User: The target is a flowering-plant Olee1-like protein: MAKSIIIQAPALCFLSLLGFAYSESRFFVEGKVYCDNCRTQFVTKLSTYMKGAKVSLECRNREGGTLIYSSDSETDKSGTYRIPVDGDHEEEICEIALKKSSDPDCSEVSKDPFLKKSARISLTKNNGISTPVRLANPLGFMKKKPLPECAKALRELGMNPDDVIQ

The starting minibinder is: GARELLKELIDLMDNGKFSPDLQLFIGSKVSQFRNVIEFSDDDDDEEIIEALQKFIDFVKKRPQ

Structure prediction before any mutation:
Amino acid sequence: MAKSIIIQAPALCFLSLLGFAYSESRFFVEGKVYCDNCRTQFVTKLSTYMKGAKVSLECRNREGGTLIYSSDSETDKSGTYRIPVDGDHEEEICEIALKKSSDPDCSEVSKDPFLKKSARISLTKNNGISTPVRLANPLGFMKKKPLPECAKALRELGMNPDDVIQ
Amino acid sequence: GARELLKELIDLMDNGKFSPDLQLFIGSKVSQFRNVIEFSDDDDDEEIIEALQKFIDFVKKRPQ
């Protein structure tokens, strides 16, 4: 006379999923895309965050610059994208690249090497950060012509508009 | 080098009482410099140091 009763595969599968989640190190890259309404290559109070902008996380080897890893994303209503990162890219140069604007009047990508370097991001798990999210710098498509309000806004910051507007 | 200047800039930002718009701008530039410097192999890169010093000088001239 046998009574066979035992917790079965569903409970074991659930425990395996929990262990899997706790044992894996996975980064998410998060950032914002804005329209650079003043063509200054930095965020101002006149900047507006862009829904529907397309970006890519691109990782290249240090020698030769061959693209090794690429993951595309699109910004939500707040201008925010979030990219899950698969695999180990610790030895690669990773950056966020602007791919396509959602606003034809604000679609120019800066070629300034400083901005390109500022768009790089570390994907190492040993950088002392305990959260799974890595924040990228905000990136902006440049408006074709600066807004009329830009000169005043920049002077209020103590800048000469002629020195900062491209 | 550049890392010491970045620490000075961050201290200026943290200790200053800047307007909200100016605080936003300074924070944005600090974030850009942090990434450029963190991924640089040369703490004595003269272009980075010059740009960073120029920005520090700008911040020091702002009213608080």

How does it sit on the target?

Model: Every structure and binding effect here is a model prediction, not an experimental finding. The binder's second helix forms most of the interface. At one end, its Asp21 makes a salt bridge with target Lys45, and its Leu22 and Phe25 lie against target Leu157. Further along, its Gln32, Phe33 and Val36 gather around target Phe114, its Ser31 and Asn35 supply hydrogen bonds, and its Phe39 covers the target's Arg120 to Ser122 loop. From the third helix, binder Phe58 reaches target Met159. Each trial is compared with the template, the best design so far.

User: Rate Val36 to Ala as a change to the binder.

Model: Very harmful, by prediction. Valine nestles against the target's Phe114, Lys117 and Ser118, while alanine reaches only Lys117. Trimming the branched side chain probably leaves that space underfilled.

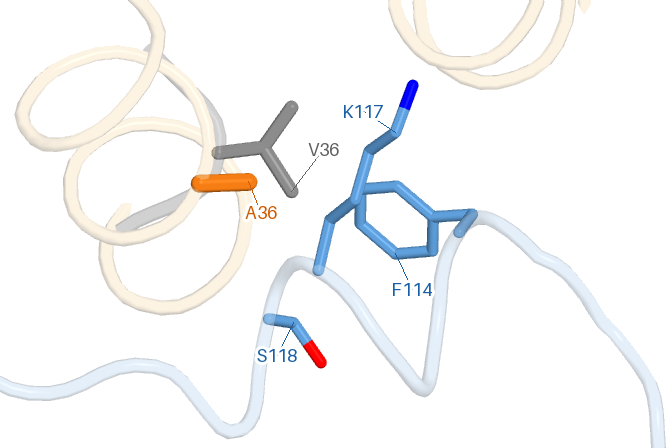
Val36 to Ala, with the old side chain gray, the new one orange, and target Phe114, Lys117 and Ser118 blue. Each close-up shows one of several predicted models, with close polar atoms joined by dashes; some don't hold up in repeat predictions, and the text doesn't count them.

User: Does the Met13 to Lys variant bind less well than the template?

Model: No, it is predicted to bind about as well. Neither side chain has a lasting contact with the target from this spot on the first helix. The template keeps methionine.

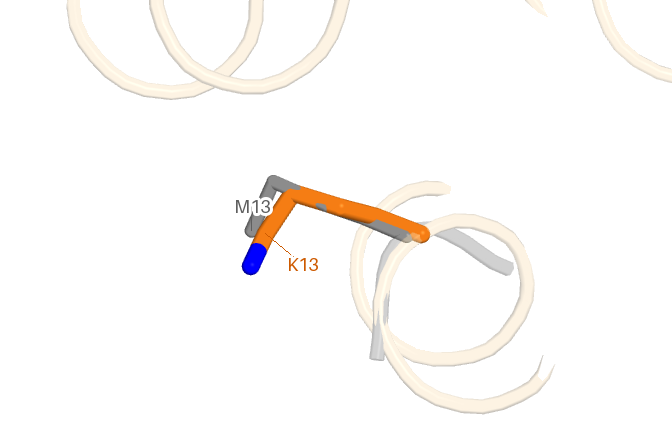
Met13 to Lys, with no target residue near enough to draw.

User: I'm tempted to drop Val36 to Lys. Would I miss a better binder?

Model: No, drop it; predicted binding falls steeply, and the variant has no reliable placement. A long, charged side chain probably suits the space beside target Phe114 poorly, especially with the target's positive Lys117 nearby.

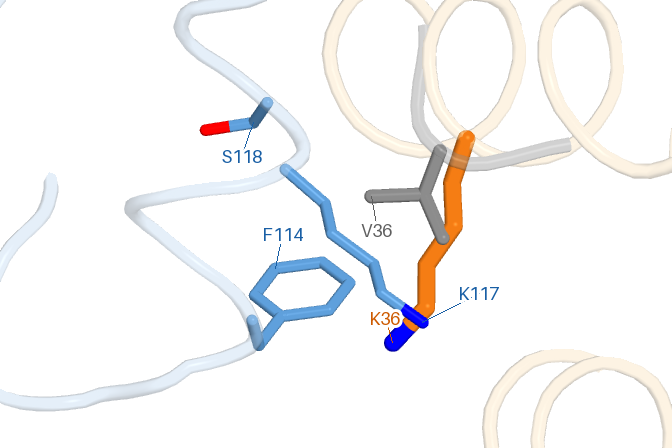
Val36 to Lys beside target Phe114, Lys117 and Ser118.

User: Rate Asn35 to Tyr, Val36 to Trp and Phe58 to Asn together.

Model: Strongly harmful, the predictions say, with no trustworthy bound arrangement. Large rings replace both the valine and an asparagine that hydrogen-bonds to the target backbone at Ser118 and Arg120, while the ring against target Met159 disappears. Crowding is plausible, but no single swap can be blamed.

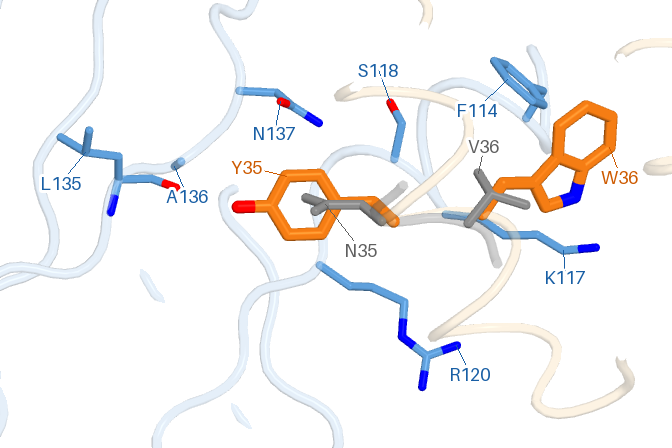
Asn35 to Tyr and Val36 to Trp, laid onto the earlier design's pose near target Phe114, Ser118, Arg120 and Asn137.

User: Does Asp21 to Glu weaken binding?

Model: No, computed binding is about the same. Glutamate still touches target Lys45 and reaches Leu157, but loses the salt bridge and approaches the target's negative Glu156. The gains and losses may cancel. Aspartate stays.

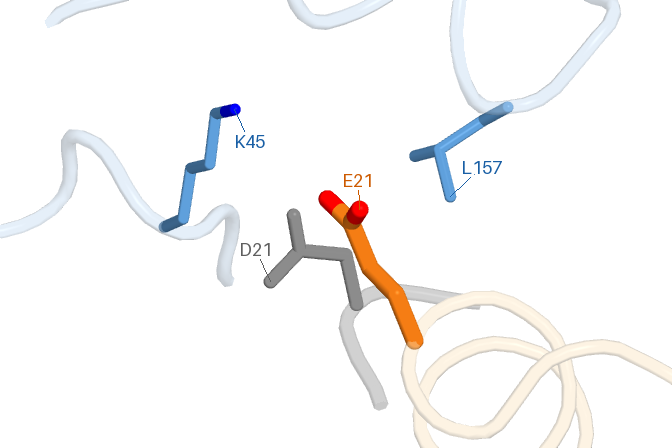
Asp21 to Glu with target Lys45 and Leu157.

User: Would dropping the combination of Gln32 to Lys, Val36 to Met and Phe39 to Asn cost me a better binder?

Model: No, it is predicted to bind far worse and cannot be placed with confidence. In the template, Gln32 hydrogen-bonds to the backbone of target Gln41, while Val36 and Phe39 provide nonpolar packing. This trial disturbs them all, so their shares are unknown.

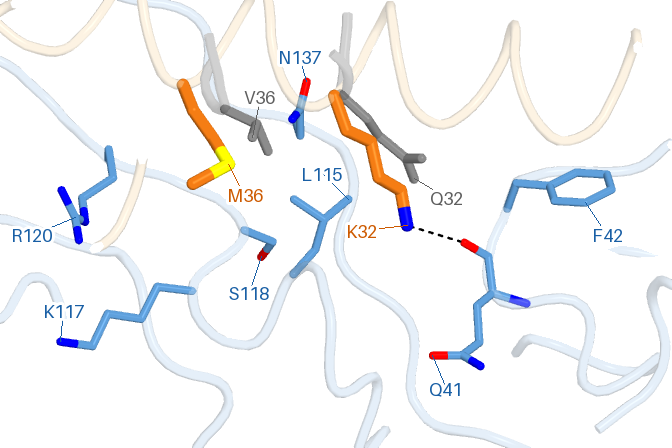
Gln32 to Lys and Val36 to Met among target Gln41, Phe42, Lys117 and Ser118.

User: How would you rate Lys29 to Val?

Model: Beneficial, according to the predictions. Lysine only grazes the target's Phe42 and Phe114, whereas valine rests against Phe42. Nearby, binder Leu24 now meets target Val43 and Thr44, and binder Ser28 hydrogen-bonds to the Val43 backbone. A compact nonpolar side chain may let the second helix settle against this loop. The swap enters the template.

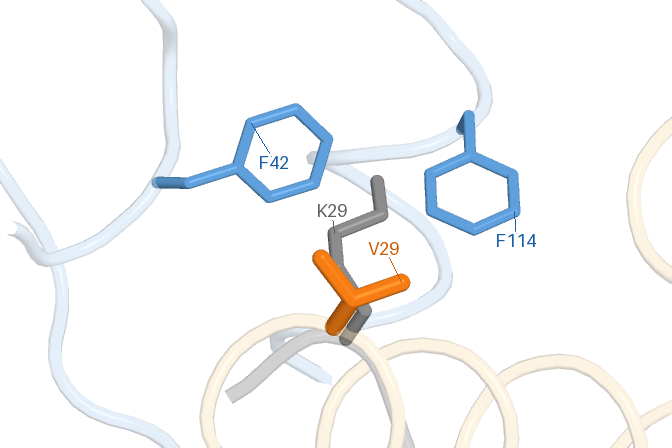
Lys29 to Val beside target Phe42 and Phe114.

User: Does Val36 to Ala bind less well than this new template?

Model: Yes, far less well in the model. Alanine keeps contact with target Phe114 but not Lys117 or Ser118, and binder Gln32 also loses Ser118. The binder's Val29 apparently cannot compensate.

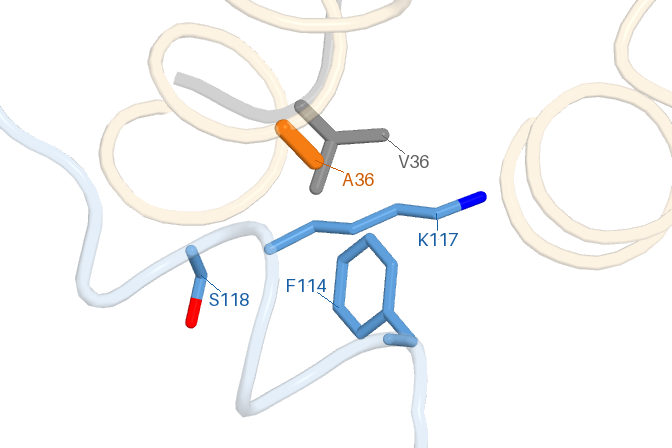
Val36 to Ala with target Phe114, Lys117 and Ser118.

User: I might skip Ser28 to Arg with Glu38 to Lys and Phe39 to Trp. Would I miss an improvement?

Model: No, expected binding declines. Arginine touches target Val43 without serine's backbone hydrogen bond, lysine loses glutamate's faint contact with target Ser122, and tryptophan extends to target Ala136. The binder shifts, gaining contacts with the target's Asn137 and Ser118 while losing packing at Val43, Thr44 and Lys45. That exchange may be unfavorable, though no swap is isolated.

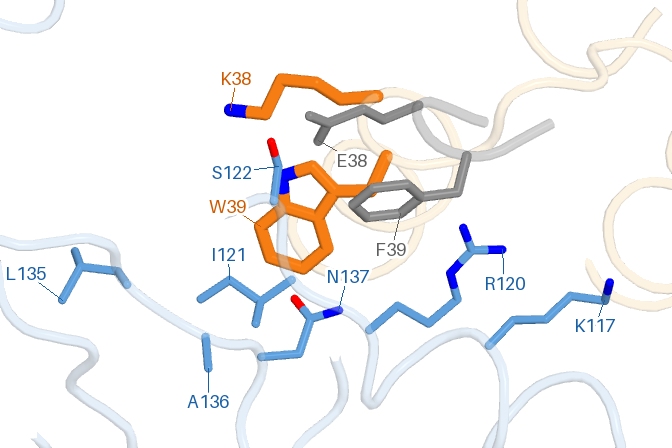
Phe39 to Trp and Glu38 to Lys near target Arg120, Ile121, Ser122 and Ala136.

User: Rate Val29 to Tyr, Phe39 to Ser and Arg62 to Gln as a set.

Model: Harmful, as modelled. Tyrosine still meets target Phe42, and glutamine, like arginine, only skims target Leu157 and Gly158. Serine no longer reaches target Ser122. Binder Gln32 gains contacts with target Asn137 and Pro138, but binder Asp21 loses its salt bridge and Leu24 leaves target Val43. Any of the swaps could contribute.

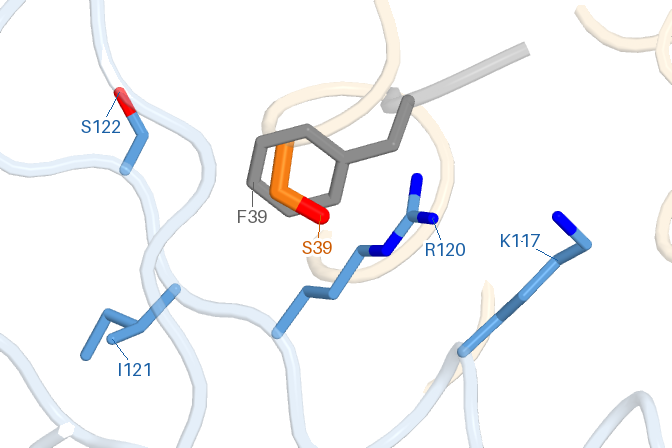
Phe39 to Ser beside target Lys117, Arg120, Ile121 and Ser122.

User: Does Phe39 to Tyr alone bind less well than the template?

Model: Yes, it is predicted to. The ring still covers target Arg120, Ile121 and Ser122, but the binder moves, gaining hydrogen bonds to target Asn137 and losing the Lys45 salt bridge and some Val43 packing. Accommodating an extra hydroxyl at one end of the helix may loosen the other.

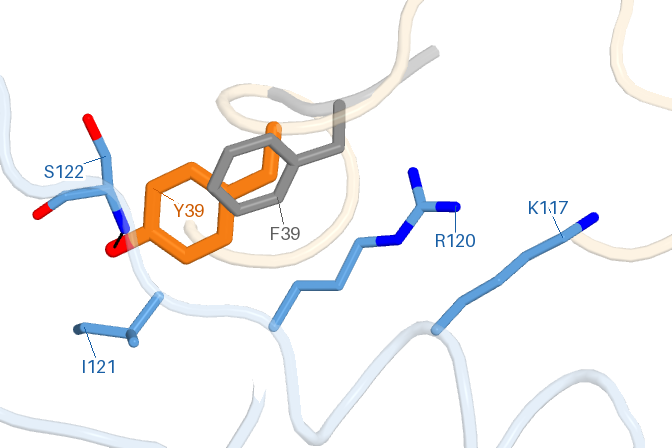
Phe39 to Tyr beside target Lys117, Arg120, Ile121 and Ser122.

User: If I drop Val36 to Tyr, am I missing a better binder?

Model: No, computed binding is far worse, with no dependable pose. The space among target Phe114, Lys117 and Ser118 is probably too tight for a ring. Given the alanine and lysine trials, it seems to favor something nonpolar and valine-sized.

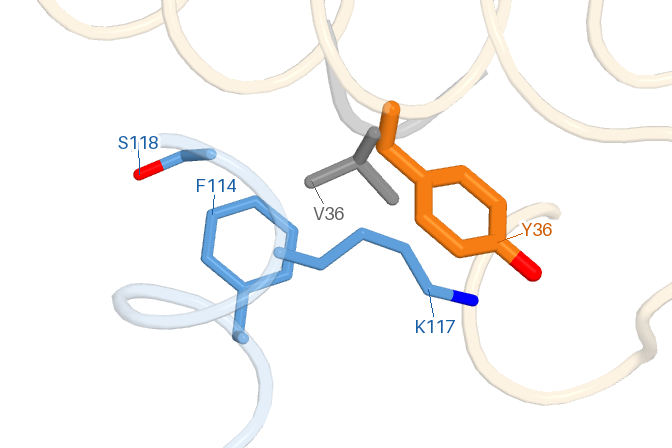
Val36 to Tyr, laid onto the earlier design's pose beside target Phe114, Lys117 and Ser118.

User: Rate Phe58 to Trp.

Model: Beneficial, by prediction. Tryptophan keeps the third helix against target Met159 and adds a hydrogen bond to the backbone of target Gly158. Its ring NH, a donor that phenylalanine lacks, plausibly explains the gain. Binder Ser28 also picks up target Phe42. Trp58 joins Val29 in the template.

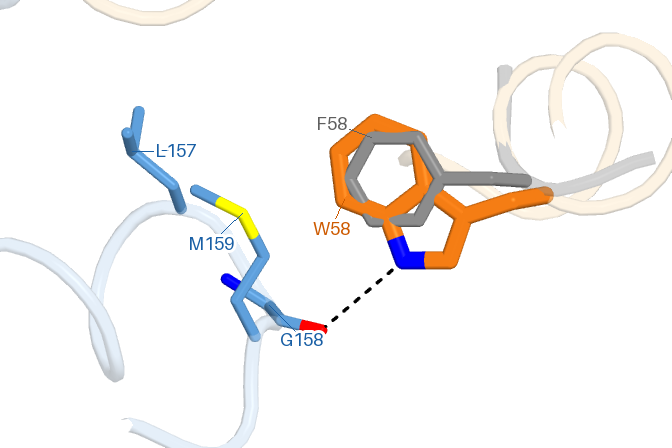
Phe58 to Trp with target Leu157, Gly158 and Met159.

User: Does the Arg62 to Asn variant bind less well?

Model: Yes, modelled binding is weaker. From the binder's terminal loop, arginine brushes target Leu157 and Gly158, and asparagine brushes only Gly158. Such faint contacts do not explain the decline.

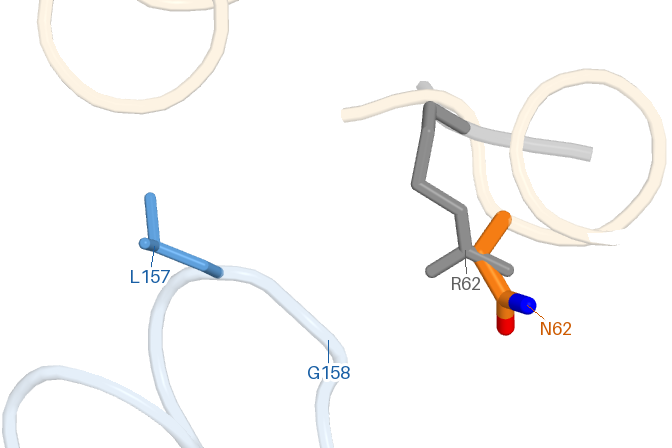
Arg62 to Asn near target Leu157 and Gly158.

User: I'm tempted to drop Val36 to Ala on this template. Would I lose a better binder?

Model: No, predicted binding declines, though less sharply than before. Alanine again touches target Phe114 without reaching Lys117 or Ser118, and binder Ser31 loses a hydrogen bond to target Asn137. Underfilling remains the likely cause.

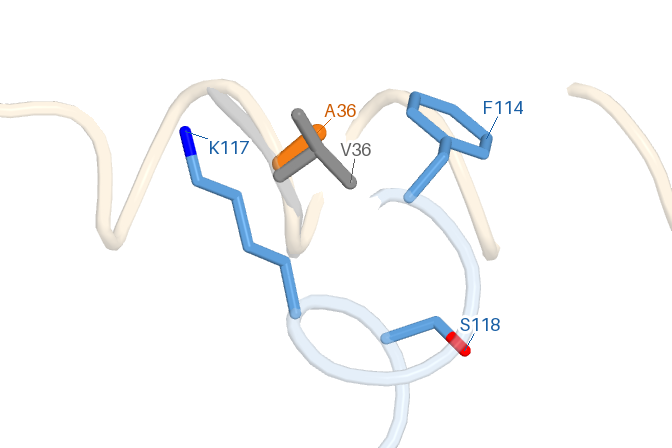
Val36 to Ala near target Phe114, Lys117 and Ser118.

User: How does Ala51 to Leu rate?

Model: Neutral, as far as the predictions go. This third-helix position makes no persistent target contact with either residue, so the added bulk presumably has nothing to grip. Alanine stays.

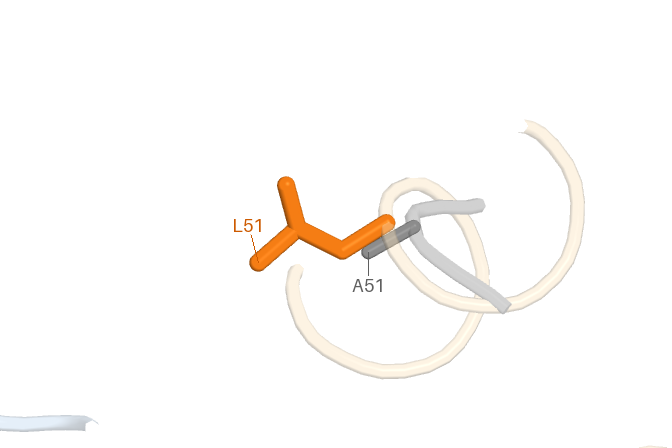
Ala51 to Leu, with no target residue close enough to show.

User: Does combining Leu22 to Gln, Phe25 to Ala and Asn35 to Ser weaken binding?

Model: No, it is predicted to bind better. Glutamine keeps leucine's contact with target Leu157. Alanine still meets target Phe42 but gives up Leu157 and Met159. Serine stays against target Ser118, exchanging asparagine's bonds to the target backbone for a hydrogen bond to Asn137. Binder Gln32 loses target Phe42, while binder Trp58 and Pro63 now lean on Leu157, perhaps using room the Phe25 ring vacates. The credit cannot be divided, and all three swaps enter the template.

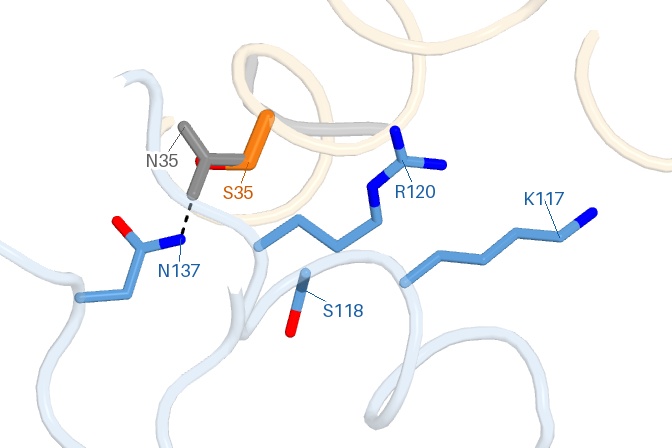
Asn35 to Ser among target Lys117, Ser118, Arg120 and Asn137.

User: Would leaving out Asp21 to Asn with Val29 to Glu and Gln32 to Asn mean missing a better binder?

Model: No, expected binding drops sharply. Binder Asn21 cannot form the salt bridge with target Lys45, and Glu29 only grazes the target's Gln41, Phe42 and Phe114. Binder Asn32 keeps the Gln41 backbone bond and gains one to target Asn137, but binder Ser31 and Ser35 lose bonds there. Charge beside aromatic rings may be costly, though this trial cannot separate the causes.

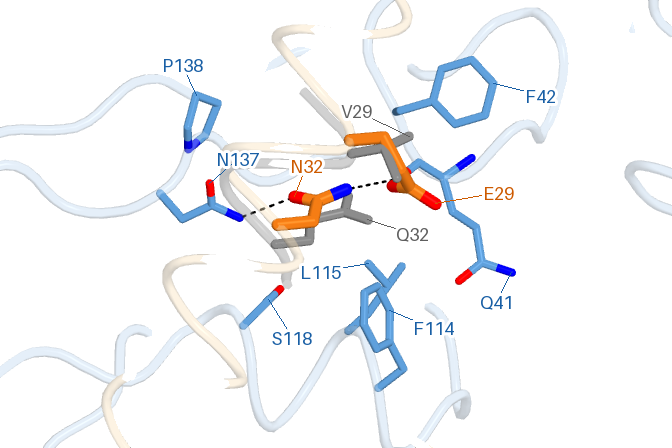
Gln32 to Asn and Val29 to Glu among target Gln41, Phe42, Phe114 and Asn137.

User: Rate Arg62 to Asn on the current template.

Model: Neutral in this prediction. Both side chains only skim the target around Leu157. Binder Pro63 loses its packing, while binder Gln22 gains a hydrogen bond to the Leu157 backbone and Trp58 presses against target Gly158. These changes may offset each other, and the earlier decline suggests that this swap depends on its surroundings. Arginine stays.

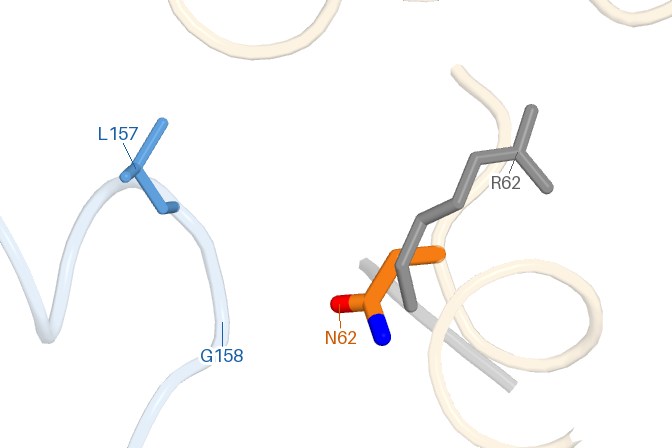
Arg62 to Asn beside target Leu157 and Gly158.

User: Which design comes out best overall?

Model: The template carrying Leu22 to Gln, Phe25 to Ala, Lys29 to Val, Asn35 to Ser and Phe58 to Trp: GARELLKELIDLMDNGKFSPDQQLAIGSVVSQFRSVIEFSDDDDDEEIIEALQKFIDWVKKRPQ

It is predicted to bind far better than the start, with a confidently modelled interface.

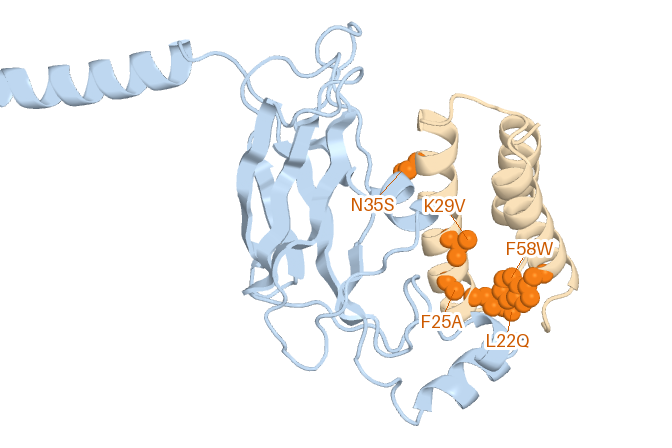
The final complex, with the target pale blue, the binder pale orange, and side chains that differ from the start as orange spheres.

User: What does this target want from a binder?

Model: The predictions favor a helix that holds the target's Gln41 to Lys45 loop and its Phe114 to Ser122 stretch together. On the binder, that means compact nonpolar valines at 29 and 36, phenylalanine at 39, and an acidic residue at 21 near target Lys45. Binder Ser28, Ser31 and Gln32 supply hydrogen bonds, though none is tested alone. Tryptophan at 58 offers both packing and a donor for the target's Gly158 backbone, and binder Gln22, Ala25 and Ser35 are favored as a set.

The predictions disfavor shrinking, enlarging or charging binder position 36, and replacing Phe39, even with tyrosine. Designs with a charged residue at binder position 29 fare worse, as do those that gain contacts at target Asn137 while loosening their hold on Val43 and Lys45.